# Nanobody variants against cyclic pyranopterin monophosphate synthase

Target, from Cupriavidus pinatubonensis: MTQLTHFDTAGQAHMVDVGDKASTHRVAVATGTITMLPDTFALVRDGNAKKGDVLGIARVAAIMATKRTADLIPLCHPIGLTKVAVDFALDEAGSSITCTVRTETRGQTGVEMEALTGVQVALLTIYDMCKAVDRGMVMGNVKLLEKHGGKSGDWVSTPAG

Starting nanobody (VHH): EVQLVESGGGLVQPGGSLRLSCAASGFSFKYYFMSWVRQAPGKGLEWVATINIDGFLEYYVDSVKGRFTISRDNAKKSLYLQMNSLRAEDTAVYYCARPRLPPHPRPSVEEFDHRGQGTLVTVSS

Structure prediction before any mutation:
């Protein structure tokens, strides 16, 4: 039977003990989307850069956030990431921007939470930078796309439809 | 107007190689994931490969893993598919396609909003 791992046998919260796990190459990829008004989208797409590039700032914020994940998510282990890559894809028809974050480490636990945290902070940064012209932006569809490495093996998401 | 123009198809023997190219225009290529899809004679569309904008994600259908390599050049607005160790079952019309968002490691073909006219690859001895 599959059980939650962040509770001990007495029902108390605990960090999962990884001390006996092998150090292996671990990868995670996560994604998330922010949807906005067409005029807001055009500003981001066209790089209306009088104060700098919105997506450039969001990229840096995402990278920094992956490193701060254990500060924000209480039961996550602090992890020495070896690689963080961030990508923004644009959908003009839907006036949306999708952030994708890949995290890697060589270590004893997975890096899914770091990828997810990077995505969330990227979307939040886009929201913050554009809110003066669009408070109605929607951040959503934040999810893991794939993970590799560790004892639990590989996982790759499948389309819902 | 979005345009995707494929080239590089042809007749090749099993075990051979081909490199497909796709020239993109009419949109900001550097902001879109790009894919190859194919249609074998008498069959429906099959997704083949997808690449993200900066190239750190490459997704492949299982039947082509290790044999095909997707790549892109954002400055030239071009997408490529290097096909090695070709098999008879790779015979198809190959299309350059722009997927809808969000990206997915194993997209269904309904997730593409534009594709080109295709280039025919025939693998036959």

The site centred on a target strand running from A85 to D91, with target R59, T100, R102 and E146 nearby. The binder's CDR2 gathered around target D87, CDR1 lay against target A89 and L90, and CDR3 reached target D91, T98 and the C-terminal tail. Numbering is sequential along each chain and follows no antibody scheme. Nothing was tested at the bench: all structures and effects on binding were computed.

## The central strand and the loops around it

Design 1 made the changes Y31F+F56Y in the starting sequence, which served as the current lead. Binder Y31 had rested on target L90, with a hydrogen bond between their backbones, and binder F56 had covered target A85, V86, D87 and R102. The predicted effect was a large reduction in binding. No reliable pose emerged. An added hydroxyl may fit poorly in the enclosed space at binder position 56, though neither change was tested alone.

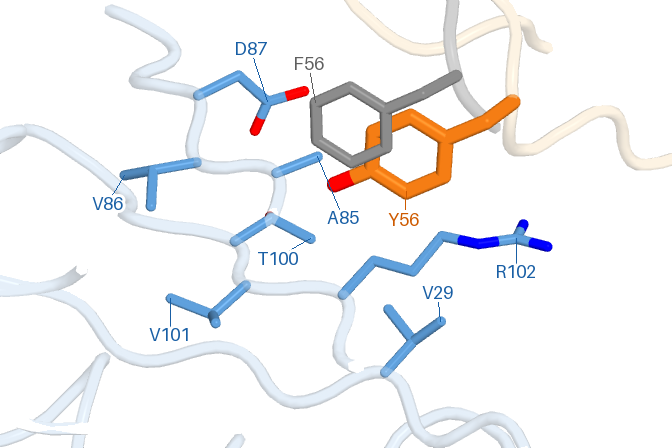
F56Y beside target A85, V86, D87 and R102, with the old side chain gray, the new one orange and target residues blue. The close-ups each come from a single predicted structure, whose polar contacts are dashed; the discussion ignores those that don't recur across predictions.

Design 2 was F33W+D54E. Binder F33 had leaned on target A89, and binder D54 had formed a salt bridge with target R59. Against the current lead, the pair was predicted to make a far better binder, and it was carried forward. Binder W33 hydrogen-bonded to target D87 and lay against target T100, while binder E54 kept the salt bridge and also pressed on target D87. The indole offers a donor that phenylalanine lacks, and the longer acid may reach the arginine more comfortably. An unfavorable approach of binder D113 to target D91 also disappeared.

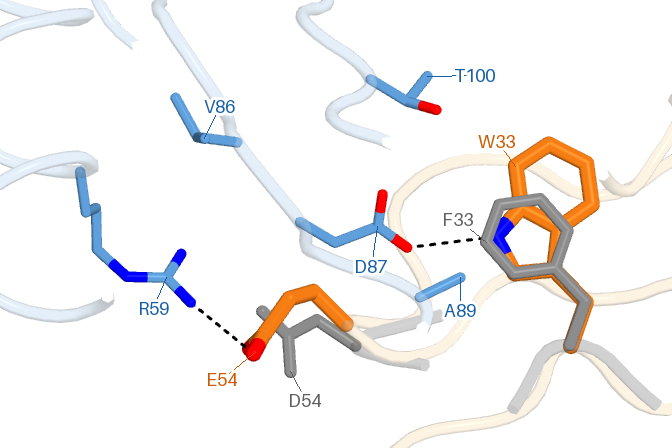
F33W+D54E with target R59, D87, A89 and T100.

Design 3 was N52L+I53W. Binder N52 had hydrogen-bonded to target D87, as had the backbone of binder I53, a residue that also touched target A89. Judged against the current lead, the changes conferred greatly diminished binding in the prediction. The binder could not be placed with confidence. Removing a polar partner of the aspartate while adding bulk next door plausibly spoiled the fit.

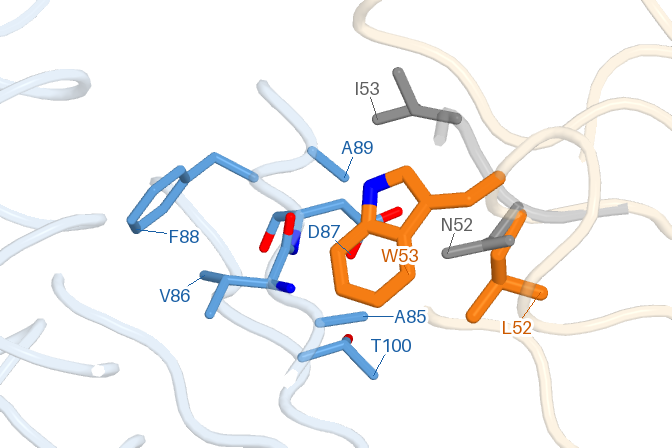
N52L+I53W laid onto the earlier design's pose, near target D87, F88 and A89.

Design 4 was F56D+R106V. Binder F56 had spanned target A85 to D87 and R102, whereas binder R106 had only grazed target V156 and P159. The variant was expected to bind far less strongly than the current lead, and its pose was uncertain. The likelier culprit was F56D, which would trade a broad packing surface for a negative charge beside target D87.

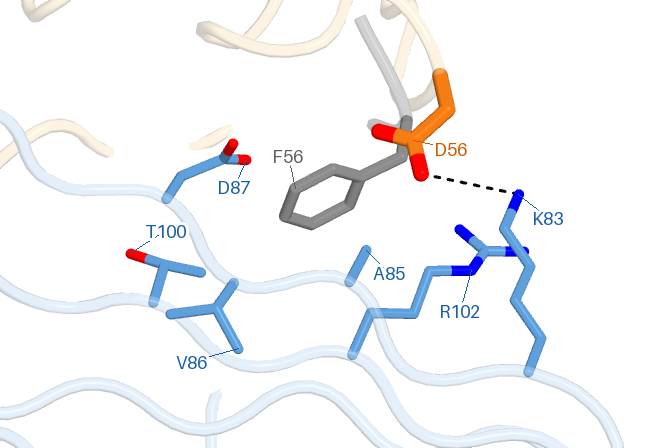
F56D among target A85, V86, D87 and R102.

Design 5 was W33A+I53K+P103Q. Binder W33 had engaged target D87 and T100, binder I53 target D87 and A89, and binder P103 target A89 and T98. Relative to the current lead, the computed effect was a steep fall in binding. With no dependable pose, the cause stayed open, although losing the indole and crowding a long lysine against the strand were both candidates.

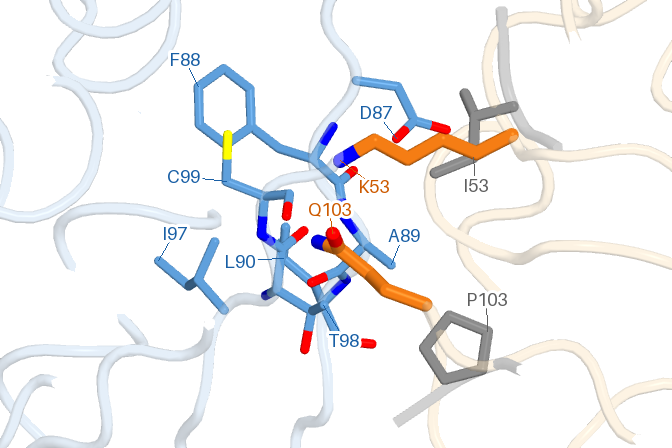
I53K and P103Q laid onto the earlier design's pose, near target D87, A89 and T98.

## CDR1 at target L90, CDR2 at target D87

Design 6 was Y31L+N52S+P105L. These binder residues had contacted target L90, D87 and L145, respectively. The changes were predicted to leave a much poorer binder than the current lead. Binder L31 still held target L90 and binder S52 still bonded to target D87, while binder L105 just skimmed target A160. However, the pose shifted, and the hydrogen bond from binder W33 and the salt bridge from binder E54 were lost. Those indirect losses may have outweighed new contacts from binder Y32 to target L90 and E92.

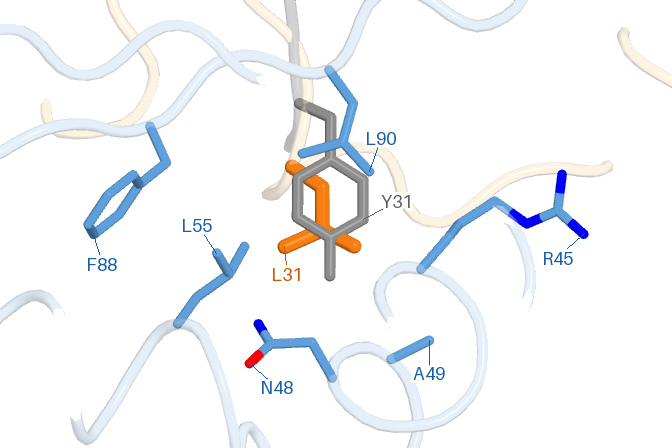
Y31L with target N48, L55, F88 and L90.

Design 7 was Y31N+Y32A. Binder Y31 had sat against target L90, which binder Y32 only brushed. Judged against the current lead, the pair conferred essentially no change in predicted binding and was not kept. Binder N31 preserved the packing and backbone hydrogen bond, and binder A32 made no lasting contact. Neither ring seemed essential here, perhaps because a bond between backbones needs no particular side chain.

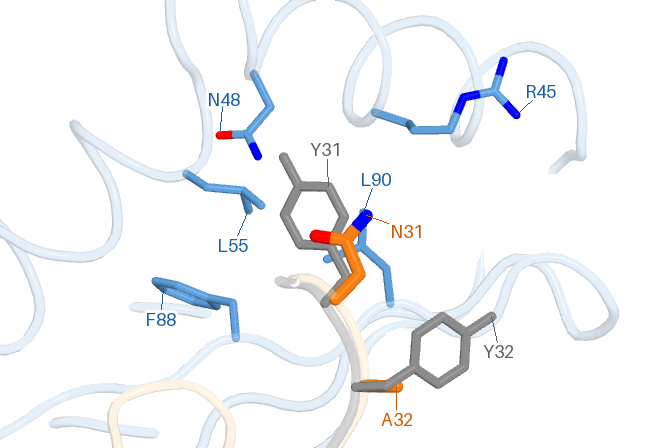
Y31N+Y32A with target L55, F88 and L90.

Design 8, Y31K+Y32F, replaced the same two tyrosines beside target L90. According to the model, it probably bound less strongly than the current lead. Binder K31 retained the hold on target L90 and added a hydrogen bond to the backbone of target R45, while binder F32 touched target L90 and E92. The contacts did not explain the decline, though partly burying a lysine could carry a cost.

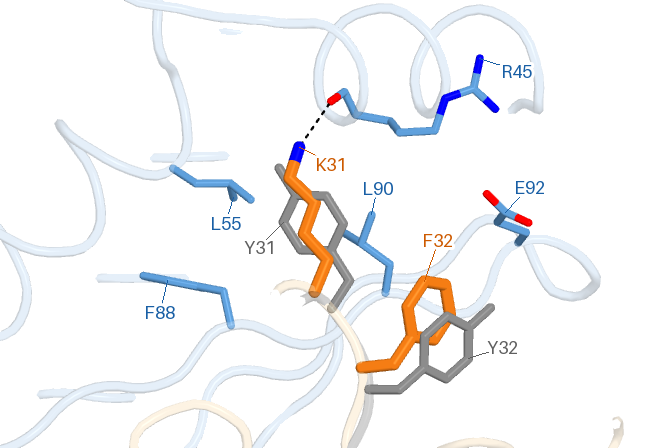
Y31K+Y32F with target R45, L90 and E92.

Design 9 was N52R+E54R+P102V. Binder N52 had bonded to target D87, binder E54 had paired with target R59, and binder P102 had lightly touched target T33 and T98. The modelled effect, relative to the current lead, was to reduce binding severely. No trustworthy pose was found. Arginine at binder position 54 would face a like charge, and another at 52 may have been too long for the space.

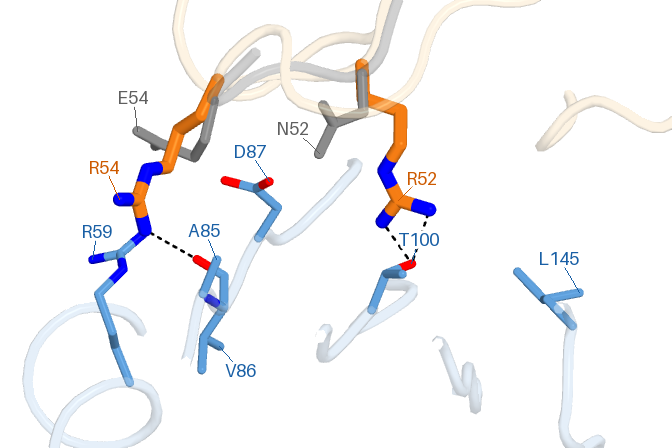
N52R and E54R with target R59, V86 and D87.

## CDR3 and its neighbouring loops

Design 10 was I53S+L101P. Binder I53 had packed against target D87 and A89, and binder L101 against target L90 and D91. The pair was predicted to give a better binder, which became the current lead. Binder S53 kept the backbone hydrogen bond to target D87, and binder P101 stayed on target D91. Both gave up some packing, but binder Y31 gained target L55 and F88, and binder Y32 settled onto target L90. The smaller residues may have let CDR1 seat more closely.

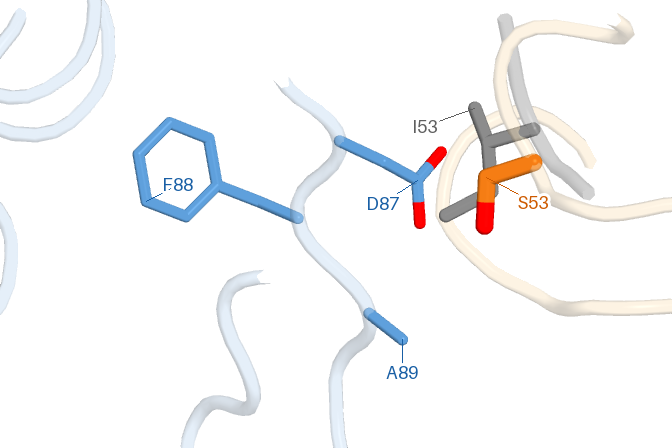
I53S with target D87, F88 and A89.

Design 11 was P103D+H104P. Binder P103 had rested on target A89 and T98, and binder H104 on target P159. Compared with the current lead, the changes made no appreciable difference to computed binding and were set aside. Binder D103 formed a hydrogen bond with target N141 and a salt bridge with target K143, and binder P104 remained on target P159. The new polar contacts may only have repaid the cost of shedding water and losing packing, including that of binder W33 on target T100.

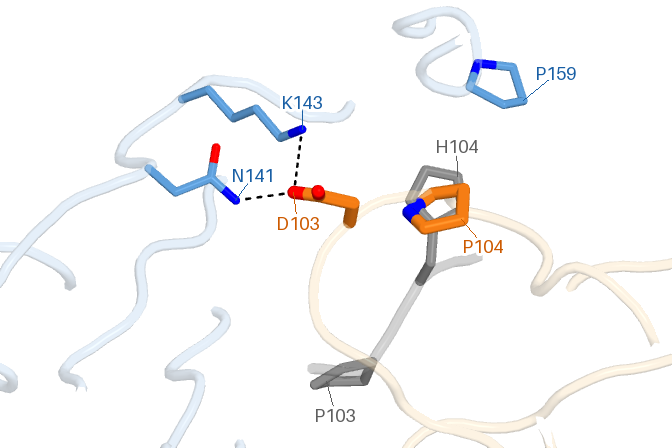
P103D+H104P with target N141, K143 and P159, the old binder laid onto the new pose.

Design 12 was Y32H+R106V+F112V. Binder Y32 had lain on target L90, binder R106 had grazed target P159, and binder F112 had lacked a steady partner on the target. The variant was expected to bind more strongly and took over as the current lead. Binder H32 and V106 made only glancing contact with target L90 and P159, respectively, and binder V112 had no persistent contact. The interface offered no clear reason for the gain, so an effect on loop shape remained a guess.

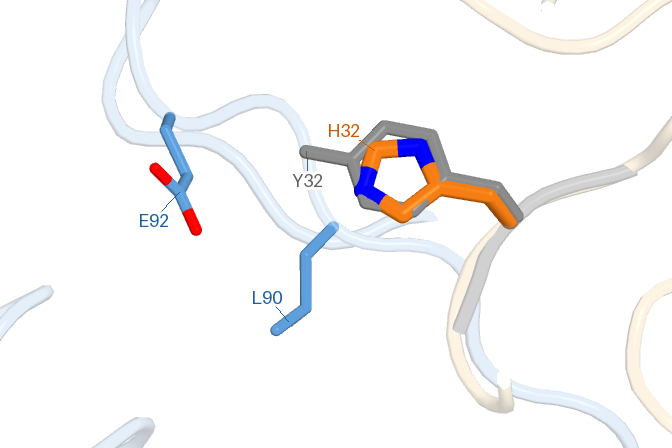
Y32H with target L90 and E92.

Design 13 was G55S+V106R. Binder G55 had made no stable contact, and binder V106 had just reached target P159. The predicted effect on binding was essentially nothing, and the current lead stood. Neither new residue engaged the target steadily. Since the arginine returned without evident cost, binder position 106 was probably not the main source of the preceding gain.

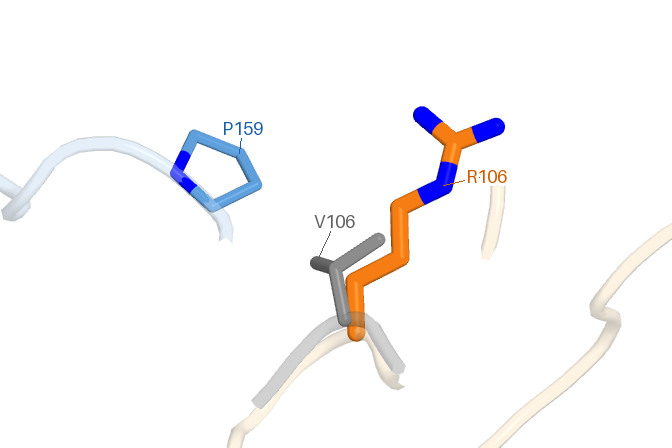
V106R with target P159.

Design 14 was G55S+P99M+P103L. Of these binder residues, only P103 had held regular contacts, with target A89 and T98. The changes were predicted to leave the binder about level with the current lead and were not adopted. Binder S55 and M99 found no steady partners, while the backbone of binder L103 hydrogen-bonded to target K143. Position 103 again seemed able to exchange one contact for another.

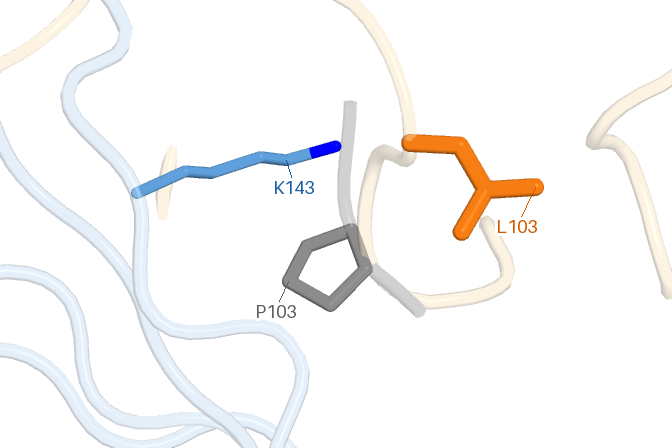
P103L with target K143, the old binder laid onto the new pose.

## CDR2 and target R102, E146 and R59

Design 15 was F56W+L57Q. Binder F56 had covered target A85 to D87 and R102, its backbone hydrogen-bonded to that arginine, and binder L57 had touched target V29. Judged against the current lead, the pair conferred diminished binding in the model. Binder W56 covered the same patch plus target T100 but lost the backbone bond. Binder Q57 bonded to target R102 and left target V29. The larger ring may have displaced the backbone, or the leucine's nonpolar contact may have been missed.

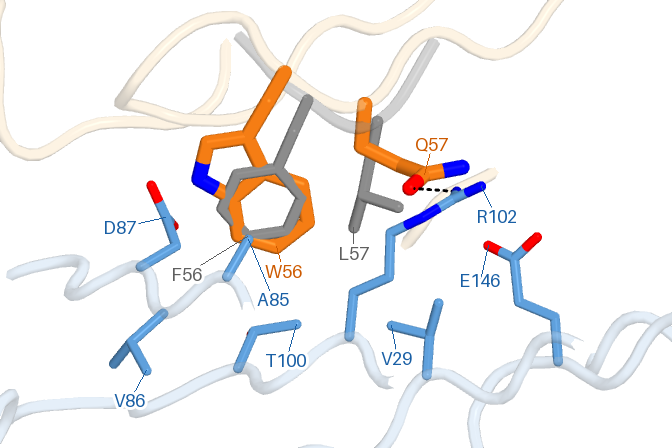
F56W+L57Q with target V29, A85, D87, T100 and R102.

Design 16 was Y59R+P101H+H104L. Binder Y59 had both packed against and hydrogen-bonded to target E146, binder P101 had touched target D91, and binder H104 had no lasting contact by then. The variant was expected to bind less strongly than the current lead. The new binder arginine formed a salt bridge with target E146, binder H101 stayed on target D91, and binder L104 reached target T31 and L145. The pose moved, with binder P102 replacing P103 on target A89 and T98. The charge pair may not have made up for the lost ring and the rearrangement.

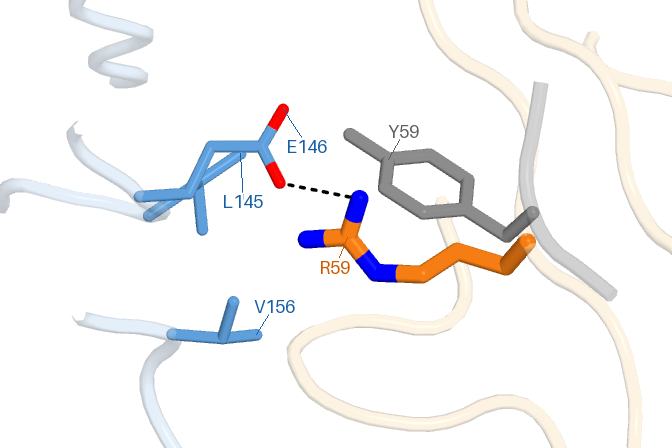
Y59R with target L145, E146 and V156.

Design 17, H32Y+E54D, restored two starting residues. Binder H32 had brushed target L90, and binder E54 had bridged to target R59 while lying against target D87. Relative to the current lead, the predicted effect was to reduce binding. Binder Y32 engaged target L90 and E92, binder D54 kept its bridge, and binder R98 and R100 gained salt bridges to target E92 and D91. Yet binder positions 33, 54 and 103 all lost packing. Together with design 2, this suggested that glutamate suited position 54 better, though that change was never isolated.

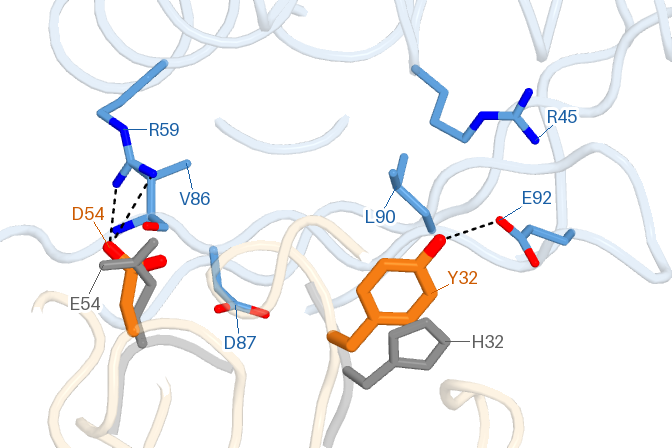
H32Y+E54D with target R59, D87, L90 and E92.

## The whole interface

Design 12 was the best overall, with a confidently modelled interface and far better predicted binding than the start. It carried Y32H+F33W+I53S+D54E+L101P+R106V+F112V.

Its sequence: EVQLVESGGGLVQPGGSLRLSCAASGFSFKYHWMSWVRQAPGKGLEWVATINSEGFLEYYVDSVKGRFTISRDNAKKSLYLQMNSLRAEDTAVYYCARPRPPPHPVPSVEEVDHRGQGTLVTVSS

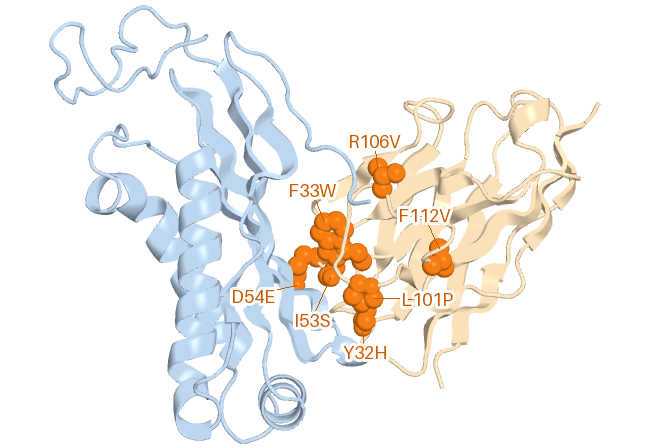
The final complex, with the target pale blue, the binder pale orange and side chains that differ from the start as orange spheres.

Because changes came in groups, preferences at single positions remained inferences. The predictions favored a binder that surrounded target D87 with hydrogen bonds, using tryptophan at 33, asparagine at 52 and the backbone of a small residue at 53, with glutamate at 54 reaching target R59. They also favored phenylalanine at binder position 56 over the strand, leucine at 57 on target V29 and tyrosine at 59 on target E146. Binder position 31 paired its backbone with target L90 and accepted tyrosine or asparagine, while a compact proline at binder position 101 sat well against target D91. Binder positions 55, 103 and 106 appeared more forgiving.

The predictions disfavored designs with bulky or positive residues at binder positions 52 to 54, and every design that replaced binder F56. Extra salt bridges at the rim brought no predicted gain when packing was lost elsewhere, so preserving the close fit along the target's central strand appeared to matter most.